# Fitting a minibinder to an Acidithiobacillus ferredoxin family protein

The target, a ferredoxin family protein from Acidithiobacillus: MPHVITENCIMCRYGSCVDVCPVVCFHEGPNFMTIDPAECVDCGICVNACEANAIFPAAQLPPSLAHYQRLNEALSAVWPLVIEASGPLTDADAWNGAIGKLQHLVGRMNHSGG

The starting minibinder, 66 residues long: QNYNLSPEQLKKIMKRMKKKMKEIAKKDKKLAKKKFKKVISMWRKFYPKEVIEEMEKMEKEIEEEN

Modelled complex:
Amino acid sequence: MPHVITENCIMCRYGSCVDVCPVVCFHEGPNFMTIDPAECVDCGICVNACEANAIFPAAQLPPSLAHYQRLNEALSAVWPLVIEASGPLTDADAWNGAIGKLQHLVGRMNHSGG
Amino acid sequence: QNYNLSPEQLKKIMKRMKKKMKEIAKKDKKLAKKKFKKVISMWRKFYPKEVIEEMEKMEKEIEEEN
Repeated sequence: MPHVITENCIMCRYGSCVDVCPVVCFHEGPNFMTIDPAECVDCGICVNACEANAIFPAAQLPPSLAHYQRLNEALSAVWPLVIEASGPLTDADAWNGAIGKLQHLVGRMNHSGG
Repeated sequence: QNYNLSPEQLKKIMKRMKKKMKEIAKKDKKLAKKKFKKVISMWRKFYPKEVIEEMEKMEKEIEEEN
């Protein structure tokens, strides 16, 4: 089962997960990071590295965060693969632990407005 | 020694890491070298010397092939 990046990464995007991944399976958006489930080797080291504590094994994903599993897969298909993370967002520490961050996610494809 | 990886998991990870780093090196040797050293540096914080030495051996092998 792959690992999944969840809500607390939004607006933080610290990027330490990229630094520890031996298989380079992370894709970077403007204010979030995703794991490509096809490439993840399920080693778990990124859990220890994430300052936002946003990464879970899929099997241990809390029900309130379950929708991030498909979101990671979908966004990994359209966001660029990153070998070197861009670094934490300017206000990452202020947003760490904030609730209701899905509404702040940037860079999703908008199918209704073209 | 604070790690959860079985010998079988570690073997799989090393195989996949070698494949991925070779792929990166094929396109950009400098980037692959930089990435390899970064991953090793970060893993040194979490895993024992034996794991790190295996990664360093892999890095040397890839450099000699390119």

Two binder helices cover a hydrophobic patch formed by target Val20, Pro22, Val23, Val41, Cys43 and Ile45. Around it lie target Ile83 and the target's acidic Asp19, Glu39 and Glu84. All structures and binding outcomes here are computed, not measured. Below, residues belong to the binder unless assigned to the target.

## The central patch

In helix 2, Val39 touches target Pro22, and Met42 touches target Asp19 and Val20. Which way does affinity move with V39F plus M42L?

Downward, in the prediction. Phe39 adds target Cys21, while Leu42 loses target Val20. Either mutation could be responsible.

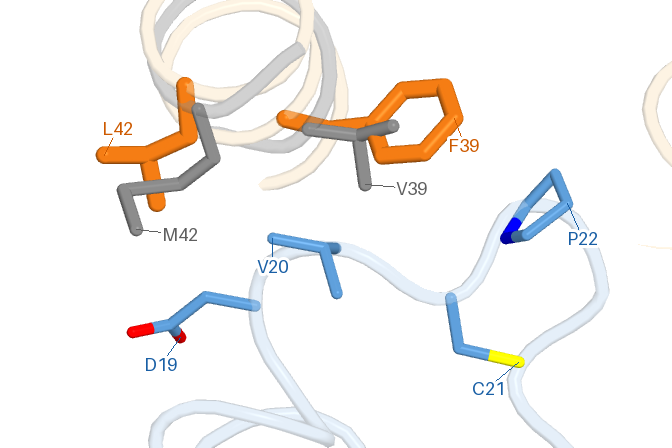
V39F and M42L near target Asp19 to Pro22, with old side chains gray, new ones orange and target residues blue. The close-ups each come from a single predicted structure, whose polar contacts are dashed; the text goes by what most predictions agree on, which may be fewer bonds.

Is V39F alone, replacing the same valine against target Pro22, a poorer binder than the running best?

Yes, it is predicted to be far poorer. The ring meets target Val20, Cys21 and Pro22, and Ile13 loses target Cys43. It probably crowds the interface, which Leu42 may have partly relieved.

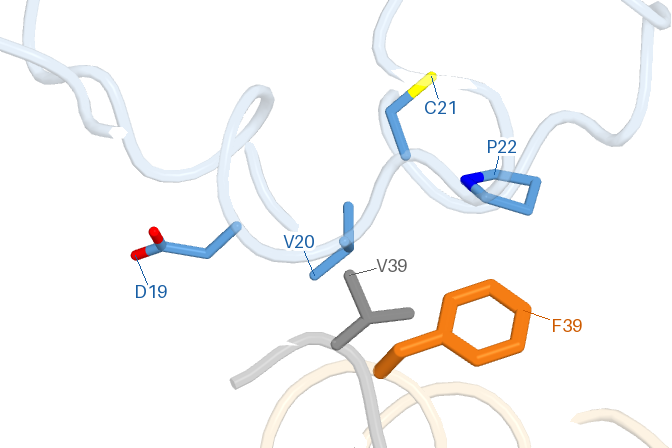
V39F beside target Val20, Cys21 and Pro22.

## The acidic rim

Leu31, in helix 2, rests on target Ile83 and Glu84. Is binding stronger or weaker with L31Y?

Weaker, as modelled. Tyr31 keeps only target Ile83, and Lys34 stops packing against target Glu84, suggesting that the ring fits this edge less well.

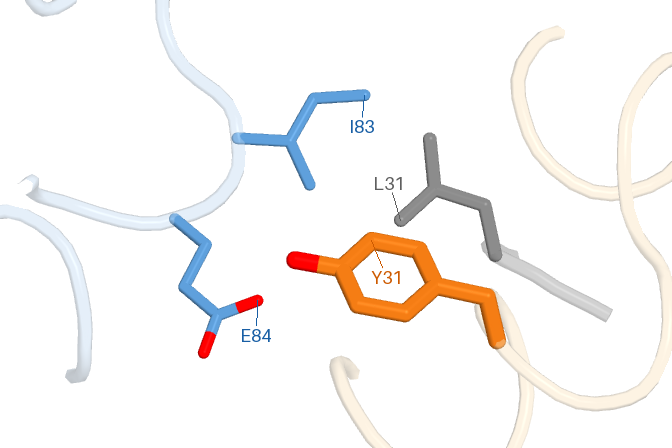
L31Y beside target Ile83 and Glu84.

Lys38, in helix 2, lies against target Asp19. Should the K38E candidate bind worse than the running best?

No, it is expected to bind about equally, and it is not kept. Glu38 still touches target Asp19 despite their like charges, so charge here seems to matter little.

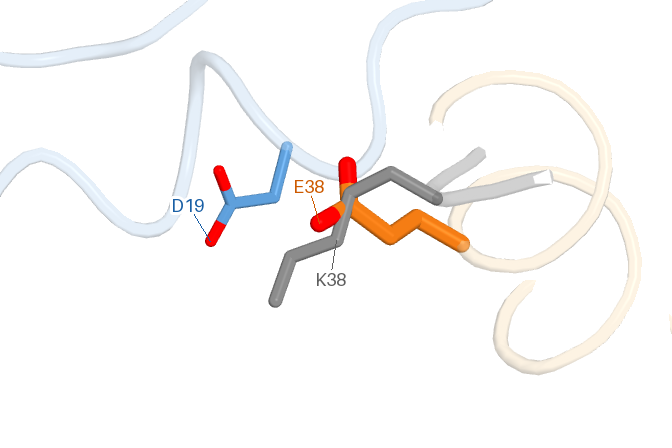
K38E beside target Asp19.

Arg16, in helix 1, touches target Val41 and holds target Glu39 through a salt bridge and a backbone hydrogen bond. Does R16V raise, lower or preserve binding?

It preserves predicted binding, leaving the running best unchanged. Val16 touches target Val23 and Val41, while Lys20 takes over the salt bridge, perhaps compensating.

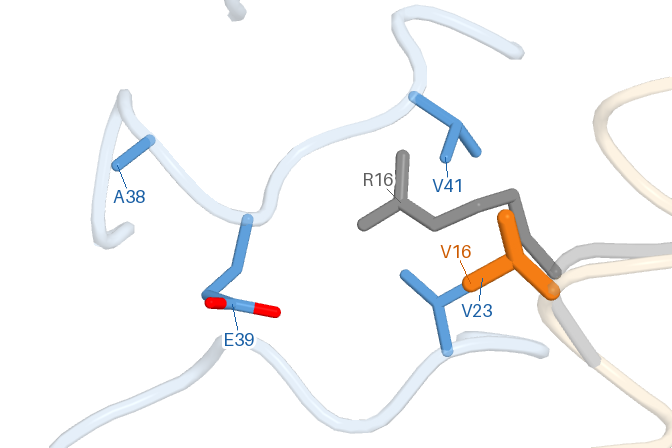
R16V among target Val23, Glu39 and Val41.

Lys35, in helix 2, hydrogen-bonds to the backbone of target Val18 and Ile83. In which direction does K35E shift affinity?

Sharply downward, by prediction, and no reliable binding arrangement emerges. Lysine can donate hydrogen bonds to backbone carbonyls and glutamate cannot, so an anchor is probably lost.

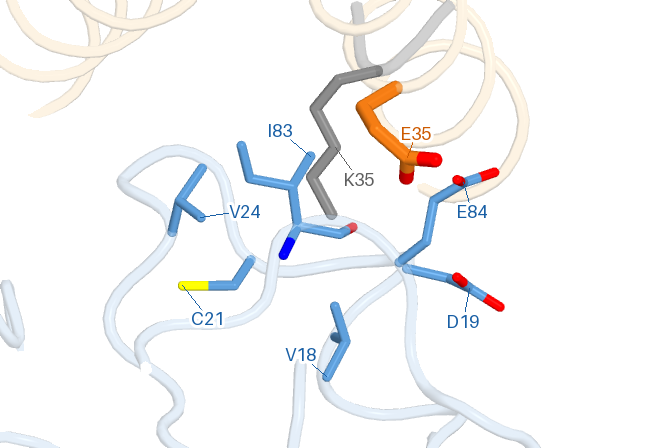
K35E near target Val18, Asp19, Ile83 and Glu84.

## Across the hydrophobic face

Leu31 contacts target Ile83 and Glu84, and Val39 contacts target Pro22. Where does affinity go with L31N plus V39A?

Computed affinity falls steeply. Asn31 only grazes target Ile83, although Ala39 still reaches target Pro22. Lost hydrophobic surface is a plausible cost, but neither mutation is isolated.

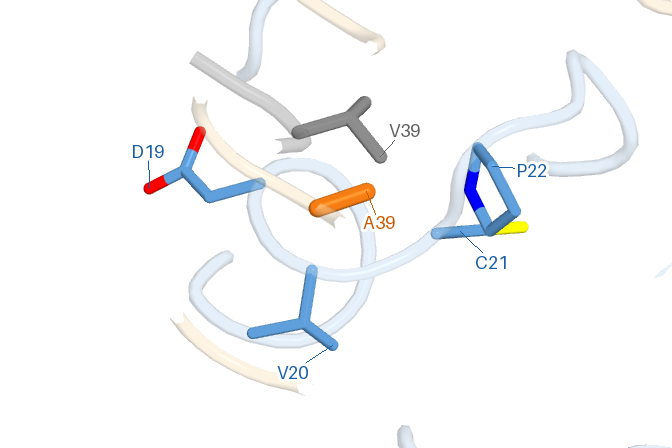
V39A beside target Val20 and Pro22.

Ile13, in helix 1, meets target Pro22, Val41 and Cys43, while Met42 meets target Asp19 and Val20. Does I13Y plus M42F make a poorer binder?

Yes, a far poorer one in the prediction. The binder sits differently, with Tyr13 touching only target Val41 and Phe42 covering target Val20 to Pro22. Together, the rings may be too bulky for the original fit.

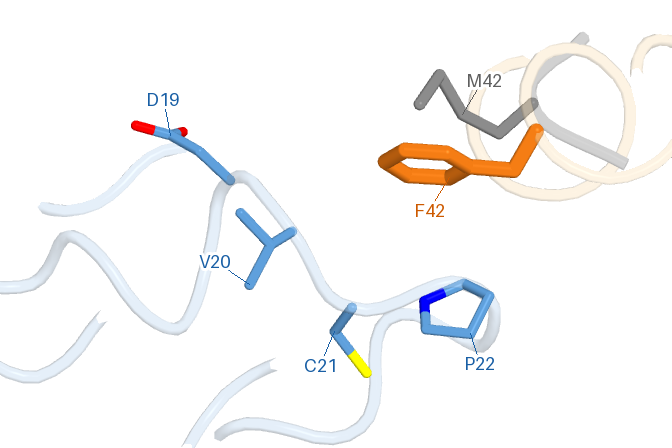
M42F near target Val20 to Pro22, with the old binder laid onto the new pose.

Lys38 leans on target Asp19, and Val39 on target Pro22. Is binding stronger or weaker with K38Y plus V39F?

Much weaker, as computed. Both rings reach target Val20, and Trp43 loses its hydrogen bond there. V39F alone fares similarly, so the tyrosine need not be to blame.

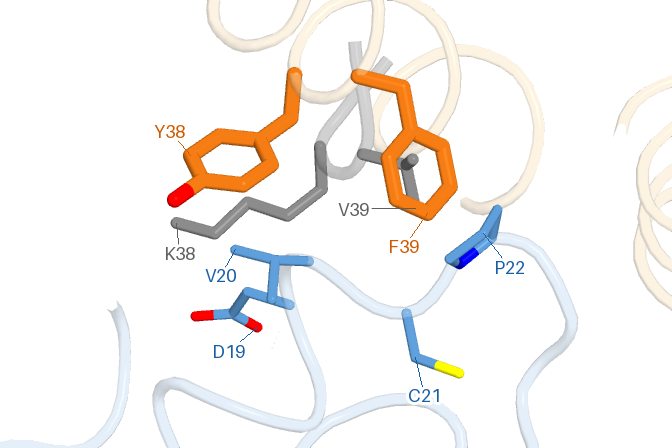
K38Y and V39F along target Asp19 to Pro22.

Trp43, in helix 2, touches target Val20, Pro22 and Ile45 and hydrogen-bonds to that valine's backbone. Should the W43F candidate bind worse?

No, it is predicted to bind better and becomes the running best. Phe43 sits against target Pro22, Cys43 and Ile45, Val39 reaches target Val20, and Lys35 gains a hydrogen bond to the backbone of target Cys21. The smaller ring may let the helix settle, outweighing its own lost bond.

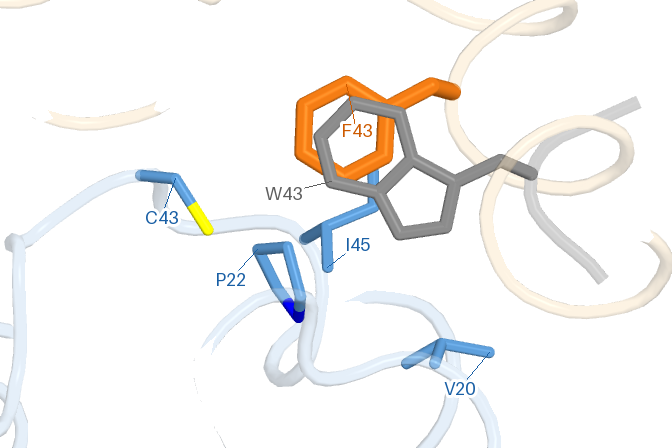
W43F among target Val20, Pro22, Cys43 and Ile45.

## The helices around target Pro22 and Val23

With W43F carried forward, Arg16 contacts target Glu39 and Val41, and Lys20, a turn along helix 1, touches target Val23. Does R16L plus K20R raise, lower or preserve binding?

It preserves modelled binding and is not adopted. Leu16 touches target Val23, while Arg20 hydrogen-bonds to that residue's backbone and pairs with target Glu39. The salt bridge again appears transferable.

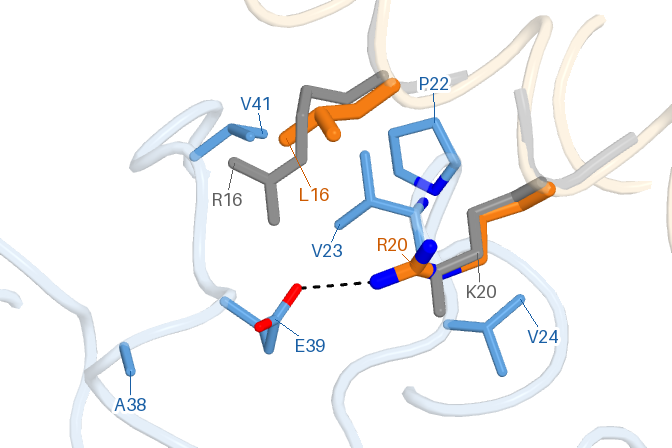
R16L and K20R near target Val23, Val24 and Glu39.

Met17, in helix 1, rests against target Pro22. In which direction does M17Y shift affinity?

Predicted affinity drops. Tyr17 still touches target Pro22, and the contacts do not explain the decline.

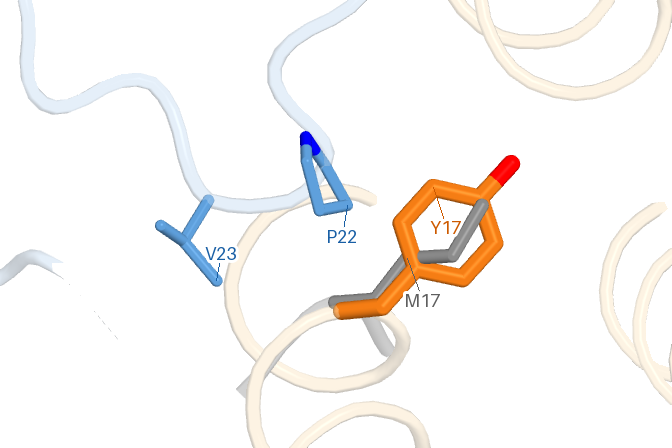
M17Y beside target Pro22 and Val23.

Val39 now touches target Val20 and Pro22. Which way does affinity move with V39D?

Far downward, in the model. Asp39 keeps only target Pro22, and Lys35 loses its hydrogen bond to target Val18. Burying a charge against this nonpolar patch is probably costly.

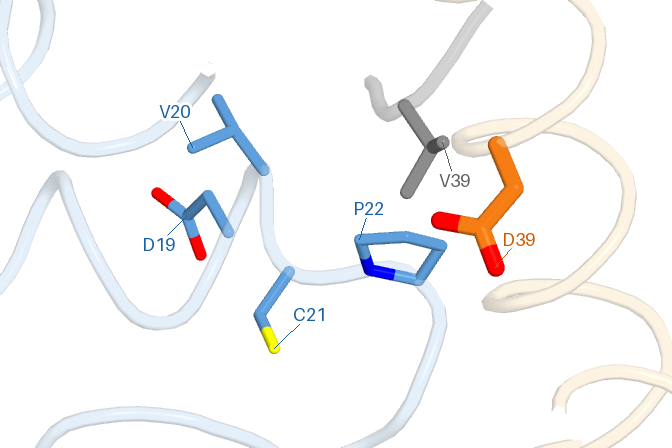
V39D beside target Val20 and Pro22.

Met21, in helix 1, just brushes target Pro22, while Val39 sits on target Val20 and Pro22. Is the M21P plus V39A candidate a poorer binder than the running best?

Yes, far poorer by prediction, with no dependable placement on the target. Proline may disrupt helix 1 and alanine may weaken the packing, but their shares are unknown.

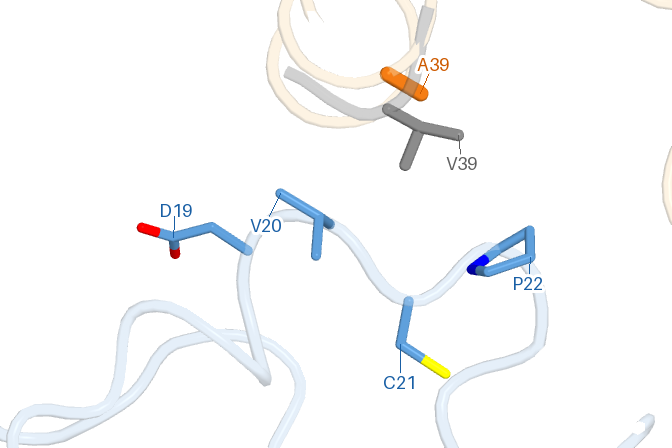
V39A near target Val20 and Pro22, with the candidate laid onto the earlier design's pose.

## The flanks of the patch

In helix 2, Met42 now contacts target Val20, Ile45, Asn48 and Ala49, and Phe46 contacts target Ile45 and Asn48. Is binding stronger or weaker with M42A plus F46H?

Stronger, as predicted, and both mutations join the running best. Ala42 touches only target Val20, while His46 keeps the phenylalanine's partners. Less bulk at 42 or a polar ring beside target Asn48 could help; the contacts do not settle which.

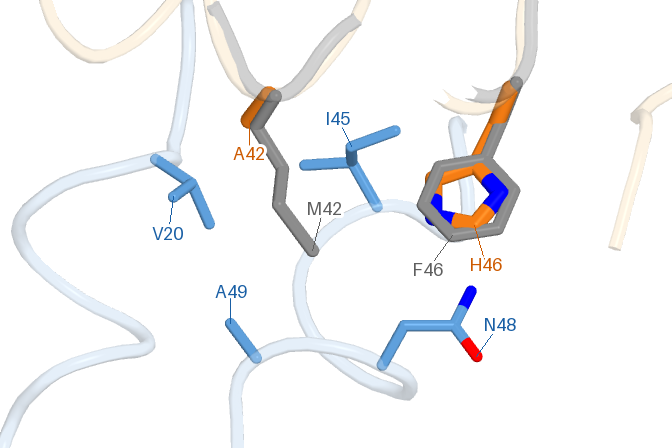
M42A and F46H near target Val20, Ile45, Asn48 and Ala49.

Leu5, in the opening loop, skims target Asp42 and Cys43, and Lys20 touches target Val23. Should L5A plus K20D worsen binding?

No, binding is expected to improve, and both are kept. Ala5 has no lasting contact, while Asp20 touches target Val23 and Val24 and hydrogen-bonds to the latter's backbone. Gln9 also bonds to the backbone of target Asp42, and Arg16 forms a salt bridge with target Glu39. These polar links may explain the pair's benefit.

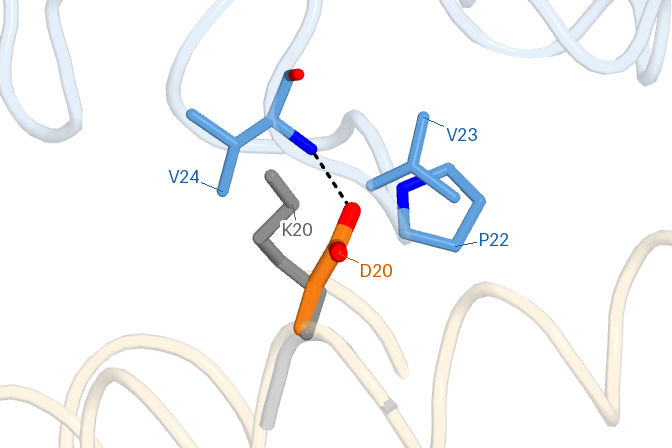
K20D beside target Pro22, Val23 and Val24.

Ile24, in helix 1, lies against target Ile83, and Lys34, in helix 2, forms a salt bridge with target Glu84. Does I24E plus K34E raise, lower or preserve binding?

It greatly lowers computed binding. Glu24 meets target Val24 and Ile83, and Glu34 makes no stable contact. Both the charge against nonpolar residues and the broken salt bridge could contribute.

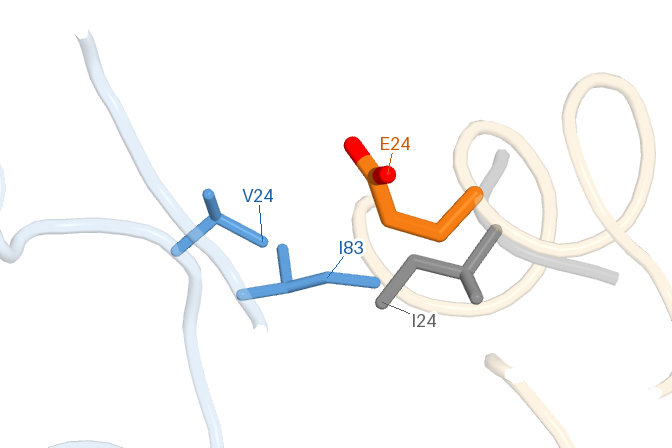
I24E beside target Val24 and Ile83.

Arg16 contacts target Val23, Glu39 and Val41, and Ala42 touches target Val20. In which direction does R16I plus A42F shift affinity?

Downward, according to the prediction. Ile16 keeps the target valines but loses target Glu39. Phe42 adds target Ile45 and Ala49, while Lys38 loses its salt bridge to target Asp19. The extra packing apparently fails to offset lost polar links, or itself crowds the site.

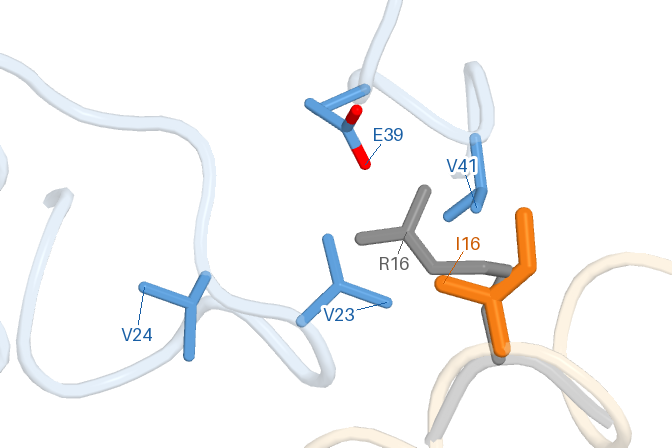
R16I among target Val23, Glu39 and Val41.

## The whole interface

The best design carries L5A, K20D, M42A, W43F and F46H. Its interface is confidently modelled, and it is predicted to bind far better than the start.

Its sequence: QNYNASPEQLKKIMKRMKKDMKEIAKKDKKLAKKKFKKVISAFRKHYPKEVIEEMEKMEKEIEEEN

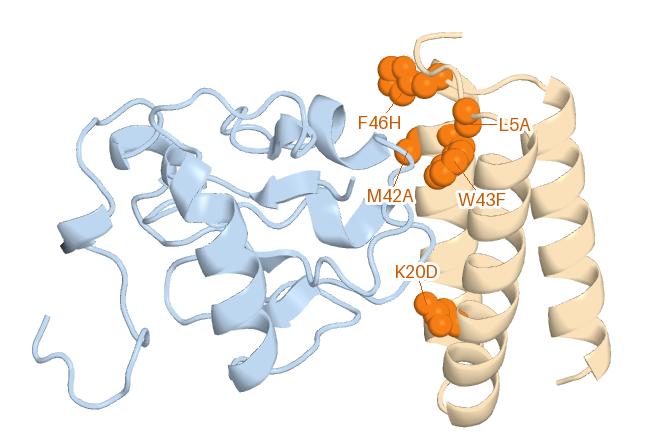
The final complex, with the target pale blue, the binder pale orange and the mutated side chains as orange spheres.

The predictions favor moderately sized hydrophobic side chains over the target's central patch: Val39 and Phe43, supported by Ile13 and Met17, with Ile24 and Leu31 covering target Ile83. They also favor hydrogen bonds to the target backbone, especially from Lys35. Asp20, a small Ala42 and His46, which hydrogen-bonds to target Asn48 in the final model, fit well too, though each arrives as half of a pair.

At the rim, the preferred designs keep Lys34 near target Glu84 and a positive side chain near target Glu39, while position 38 tolerates charge reversal. The predictions argue against acids at 35 or 39, phenylalanine at 39 and tyrosine at 17 or 31. Paired mutations also cast doubt on aromatic rings at 13 or 42, acids at 24 or 34, and proline within helix 1.